Interviewer: The site on this STAS/SEC14 domain-containing protein from an unclassified Marinomonas mixes greasy helical surface with polar loops. How does an antibody Fv cover one while satisfying the other?

Target: MAFSLAREENNIIKVVFNDAVDFQQRVAAVDQVCQLVQEGEVVKLLVDLSHFENLMTLEEQEKFGIYLASQDELENAKVASVTAHACSENVIVEAVAFTNGYQVVNFHSLKDAQAWLLGEFN

Starting Fv: VH: EVKLEESGGGLVQPGGSMKLSCAASGFIFNYFYMNWVRQSPEKGLEWVAEINGVNPFGAIYYAESVKERFTILRDDSKSSVYLQMNSLRAEDTGIYYCSRPGLQGSSDPEYSKDVWGAGTTVTVSS VL: DIQMTQSPTSLSASVGETVTITCRTSENVDKYLTWYQQKQGKSPQVLVYNANKLEDGVPSRFSGSGSGTQYSLKINSLQPEDFGTYYCQHSEKYPLTFGGGTKLEIK

Computed backbone of the complex, before any changes:
């Protein structure tokens, strides 16, 4: 399975991608997160991309960014992404989502991402 | 045609300030991280700073040697990146390049290619 | 900081020879390593990225190899246009340090 998804004890929804990931799998992950969201919840979402290989074309990354930004369940979500390397392969998705009013904050460690989501700094 | 054009270099005294500019054209600017890299005979190539196009607070990184003295900035509406350099020292002398790293895994040849400018020279001397 | 040690610092070789330049890293960079060629008076240009992937337009006589903390750039059948300085750089984590360079002179 290309990703795993769980609600953690601290109420963070954590998505972990492993290995090669395509457009359909990114969409499926978003859909599954949305199914876990309760009415009125302000979602705290951690997306772990530190072990993924991005198979999306440029056009698919643009489409996914728009798709991500259009989910009503995530409208007020606090979202952190984690990439292991200095050069992020998720930057087009994040840029397109931001242009459509949806902010993802990128980190290079799970510890920092989790701390940010829990309000431990900023 | 993808181009990066640096400007703003010149002679400055130690302790002084200078702002470098890099004008980008021919690509979707906010899809890319942007870098400053400098070069001197003594140190060769030295990475200076990186900024992405999405998060003005979360993806700015500096070399330790310039931290707290240099500020990297970008203006997506002008497709430009800047380097504000304060408290300049003799060891900051060099050629400063603006660069756009290629996107890893991109099938688009225009987007997978690294692009560097020709550089602008900064000389810190009394 | 990940320290990058290139060897040799300089190298002189004849056209037609095969040369190898090495880059040793102080920590595992997991193949996030780029080789650059810089000719005098020009900005650097990528030859090899991700340790072993050849940039478009680069002649097939160039190749990269390695993993972990040891990486190599090999140039088969040296040509006159191959002289210049070669650098490695990692992109595993910040700062994105460069090696000290290898100056290649062609006889």

Designer: It has to match shape and hydrogen bonding together. Every structure and binding effect here, however plausible, is computed rather than measured. Numbering runs sequentially along each chain. Binder residues carry VH or VL, and the rest are the target's.

Interviewer: After Y to L at VH position 31 and Y to K at VL position 94, how well does it bind?

Designer: Probably far less well, and the mutant has no reliable modelled pose. VH Y31 lay against helical I92 and V96 and hydrogen-bonded to E62. VL Y94 touched H108 and bonded to the A86 backbone. Both rings go at once, so I can't divide the blame.

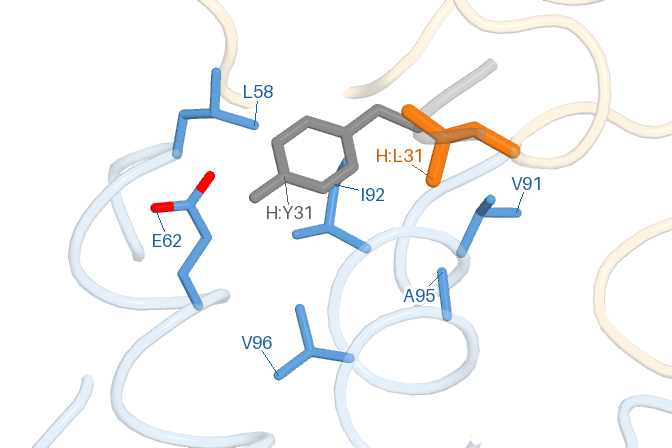
Y to L at VH position 31 near E62, I92 and V96, with the old side chain gray, the new one orange and target residues blue. Each close-up shows one of several predicted models, with close polar atoms joined by dashes; the text follows the consensus of the predictions, so the two can differ.

Interviewer: Which way does binding move with N to L at position 30, N to G at 55 and G to I at 105 in VH, plus S to K at VL position 91?

Designer: Upward, in the prediction, making this the current lead. VH I105 reaches L58, where glycine made no steady contact, plausibly burying greasy surface. VH positions 30 and 55 still only graze the target, and VL K91 keeps serine's backbone bond to A86. No single mutation can claim the gain.

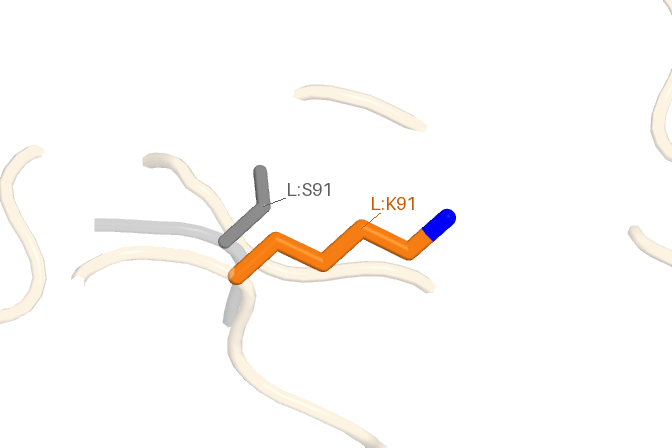
S to K at VL position 91, with no target residue close enough to draw.

Interviewer: Is the target held less tightly after Y to Q at position 31 and I to V at 105, both in VH?

Designer: Yes, far less tightly by prediction, with no dependable pose. Valine shortens the side chain that met L58. Glutamine can hydrogen-bond, but lacks the ring that spanned L58, I92, A95 and V96. I suspect that loss matters more.

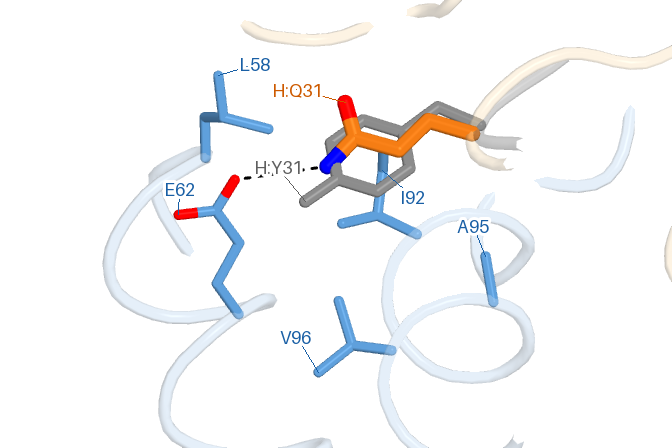
Y to Q at VH position 31, beside L58, E62, I92, A95 and V96.

Interviewer: Would I regret ordering P to E at position 56, P to G at 101 and Y to E at 111 in VH, with K to N at VL position 91?

Designer: Probably, as predicted binding gets much worse. VH position 56 loses F98, VL position 91 loses its backbone bond to A86, and VH E111 puts a charge against greasy L58. VH position 101 has no steady contact either way, though glycine may loosen its loop.

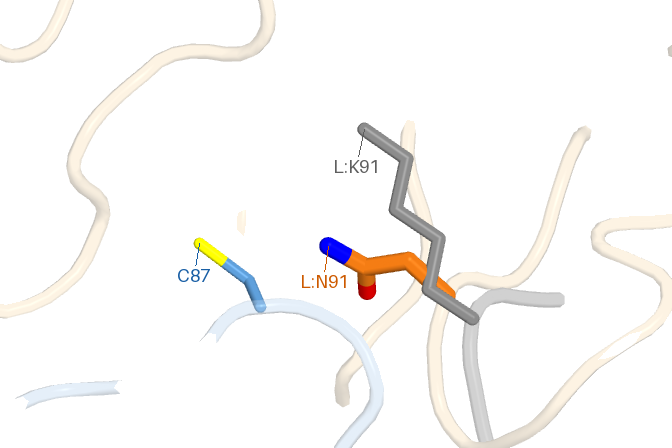
K to N at VL position 91, near C87.

Interviewer: Rate F to Y at position 57 and S to G at 107 in VH, with E to Y at VL position 92.

Designer: Neutral, most likely, so the current lead stays. VH Y57 adds V105 to its Q103 contact, while VH position 107 gives up a faint touch. VL Y92 rests on H85 instead of hydrogen-bonding to it. Small gains and losses may cancel.

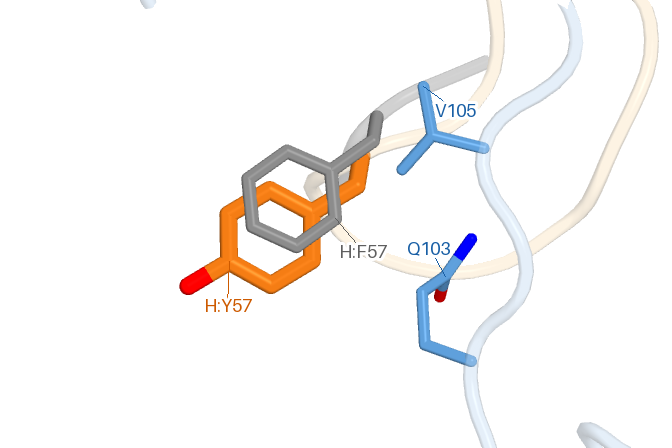
F to Y at VH position 57, beside Q103 and V105.

Interviewer: Against the current lead, where does a VH mutant land with G to H at position 55, F to L at 57, I to H at 105 and S to R at 107?

Designer: Below it, as modelled. VH L57 loses the ring's contact with Q103, and VH H105 swaps L58 for a hydrogen bond to E89. VH H55 and VH R107 find little to hold. The new bond apparently doesn't repay the lost packing.

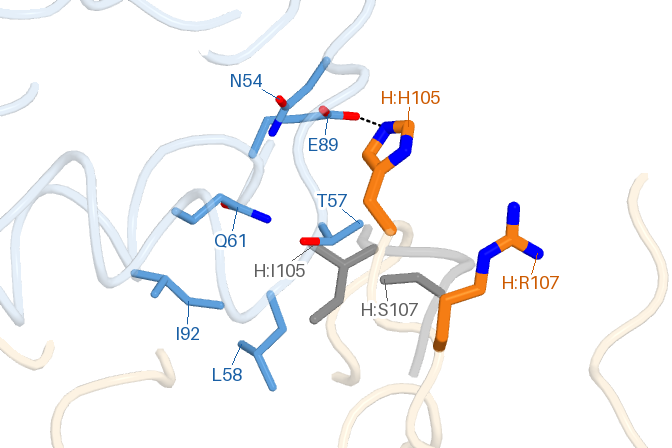
I to H at VH position 105 and S to R at 107, with T57, L58, E89 and I92 among their neighbours.

Interviewer: How is binding after L to F at position 30, Y to S at 33, S to T at 107 and D to E at 108, all in VH?

Designer: Probably far weaker. VH F30 settles on A95 and T99, VH T107 on T57, and VH E108 on L58. But VH Y33 covered V91 and hydrogen-bonded to S88, and serine does neither, which is the likeliest cost.

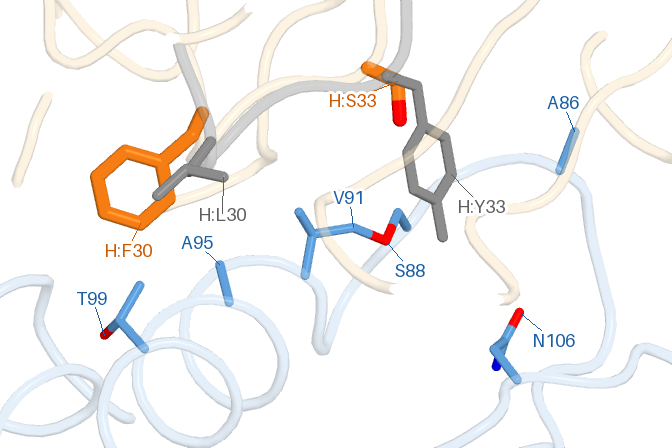
Y to S at VH position 33 and L to F at 30, near S88, V91, A95 and T99.

Interviewer: Which direction does binding take with L to D at VH position 103, plus Y to F at position 32 and Y to G at 94 in VL?

Designer: Steeply downward, by prediction. VH L103 sat on V91 and I92, a nonpolar patch ill suited to aspartate, which largely lets go. VL F32 still touches H85 but loses the hydrogen bond, and VL G94 abandons A86 and H108. Any of these could contribute.

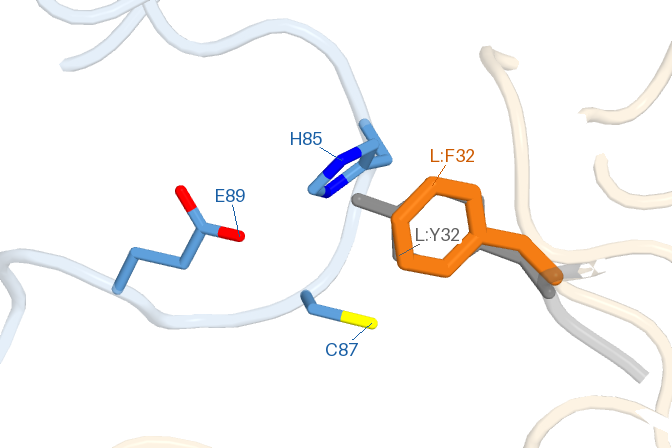
Y to F at VL position 32, near H85, C87 and E89.

Interviewer: Does the grip loosen after L to T at position 30 and N to D at 52, both in VH?

Designer: No, it's predicted to be about equally tight. Before and after, VH position 30 only brushes the helix around A95, and VH position 52 skims H108. Such marginal contacts seem tolerant.

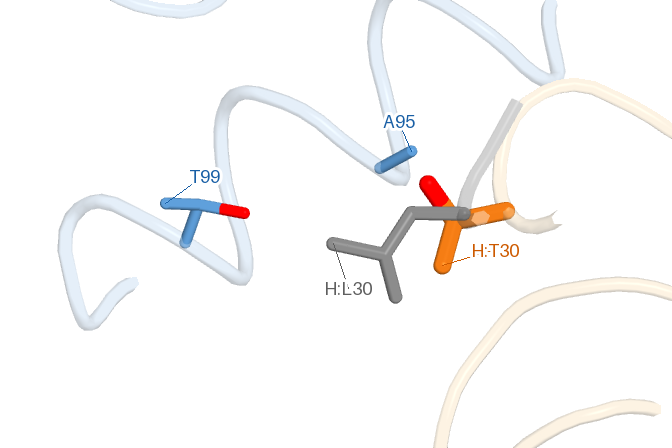
L to T at VH position 30, near A95 and T99.

Interviewer: Would I be sorry to order Y to W at position 31 and Y to F at 33 in VH, with D to E at VL position 30?

Designer: Probably, since modelled binding worsens. VH W31 keeps touching E62 and I92 but loses the hydrogen bond, along with L58, A95 and V96. VH F33 packs broadly yet cannot bond to S88, and VL E30 drops a faint H85 contact. Aromatic character alone seems insufficient.

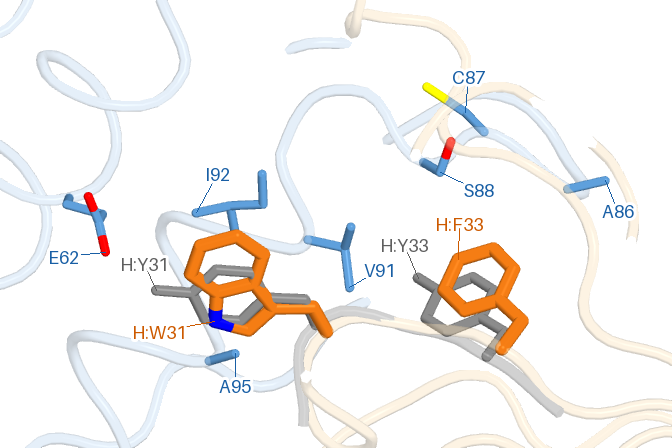
Y to W at VH position 31 and Y to F at 33, near E62, S88, V91 and I92.

Interviewer: How do you rate G to A at VH position 58 with L to I at VL position 96?

Designer: Beneficial, most likely, and it becomes the current lead. VL I96 sits against A86, which leucine hardly reached, so its different branching may fit better. VH position 58 makes no steady contact in either form, though alanine could stiffen the loop.

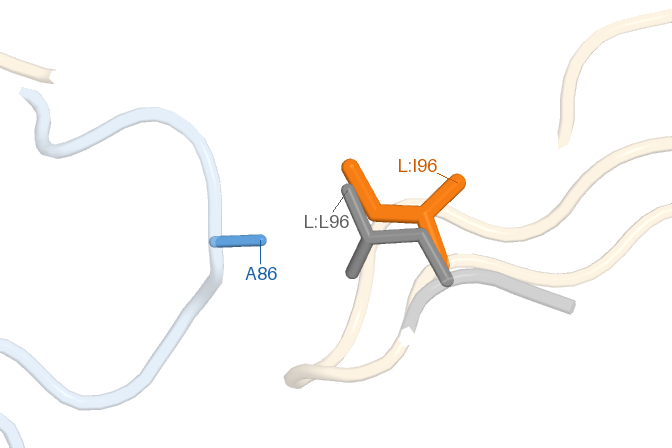
L to I at VL position 96, beside A86.

Interviewer: Where do we land with L to Y at position 30 and I to Y at 105 in VH, plus E to N at position 92 and Y to F at 94 in VL?

Designer: Below the current lead, in the prediction. The other three largely keep their contacts, but VH Y105 moves to polar N54 and E89, whereas isoleucine lay on I92 in this lead. As with histidine there, leaving the greasy surface may be the cost.

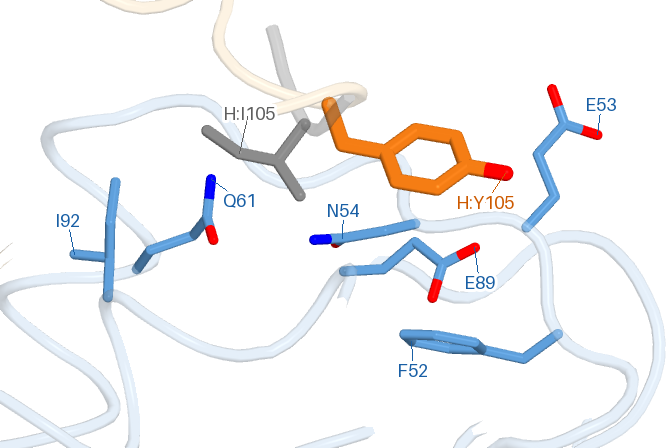
I to Y at VH position 105, near N54, E89 and I92.

Interviewer: How well does it bind after Y to S at position 33 and G to I at 55, both in VH?

Designer: Probably less well. VH S33 loses the packing on C87 and S88 and the bond to the S88 backbone, and scarcely reaches V91. VH I55 stays peripheral, as glycine was, so suspicion again falls on the missing tyrosine.

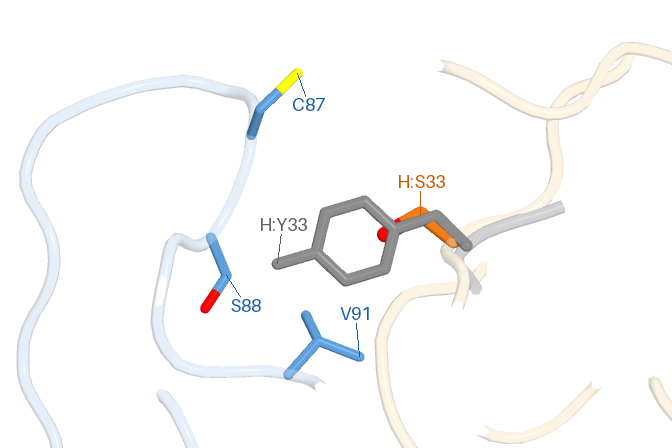
Y to S at VH position 33, near C87, S88 and V91.

Interviewer: Which way does binding go with L to I at position 30 and L to F at 103 in VH, plus E to S at VL position 92?

Designer: Upward, as computed, so this becomes the current lead. VH F103 keeps V91 and I92, perhaps covering them more fully. VH I105 shifts from I92 to T57, and VH Y111 picks up I92. Yet VH I30 loses T99 and VL S92 gives up bonds to H85 and A86, so contacts only partly explain the gain.

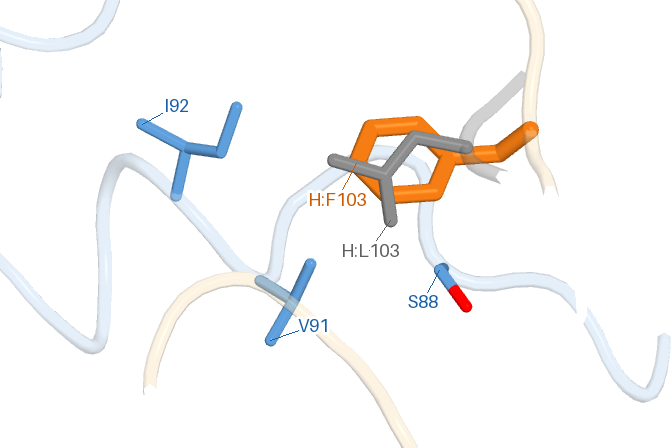
L to F at VH position 103, beside S88, V91 and I92.

Interviewer: Which design is best overall?

Designer: That one, predicted to bind far better than the start, with a confidently modelled interface. It carries VH I30, G55, A58, F103 and I105, and VL K91, S92 and I96.

Final Fv: VH: EVKLEESGGGLVQPGGSMKLSCAASGFIFIYFYMNWVRQSPEKGLEWVAEINGVGPFAAIYYAESVKERFTILRDDSKSSVYLQMNSLRAEDTGIYYCSRPGFQISSDPEYSKDVWGAGTTVTVSS VL: DIQMTQSPTSLSASVGETVTITCRTSENVDKYLTWYQQKQGKSPQVLVYNANKLEDGVPSRFSGSGSGTQYSLKINSLQPEDFGTYYCQHKSKYPITFGGGTKLEIK

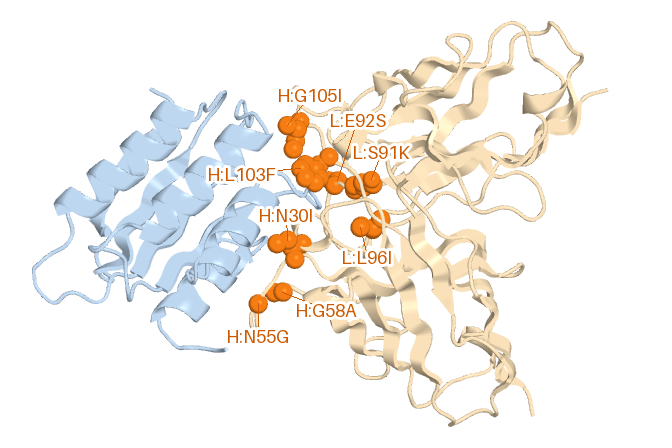
The final complex, with the target pale blue, the binder pale orange and side chains that differ from the start as orange spheres.

Interviewer: So what does this target want?

Designer: The mutations came in groups, so individual roles are inferred. The predictions favor nonpolar cover over L58, V91 and I92, from VH F103, I105 and Y111. They favor tyrosine at VH position 31, combining packing with a bond to E62, and at VH position 33, over C87, S88 and V91. VH P56 and an aromatic at VH position 57 cover F98 and Q103. Along H85, A86 and H108, they favor VL Y32, Y94 and I96, with a backbone bond from VL position 91. VH position 30 and VL position 92 look more forgiving. They argue against shrinking those tyrosines, putting acids against the greasy patches, or trading nonpolar packing for a contact with E89.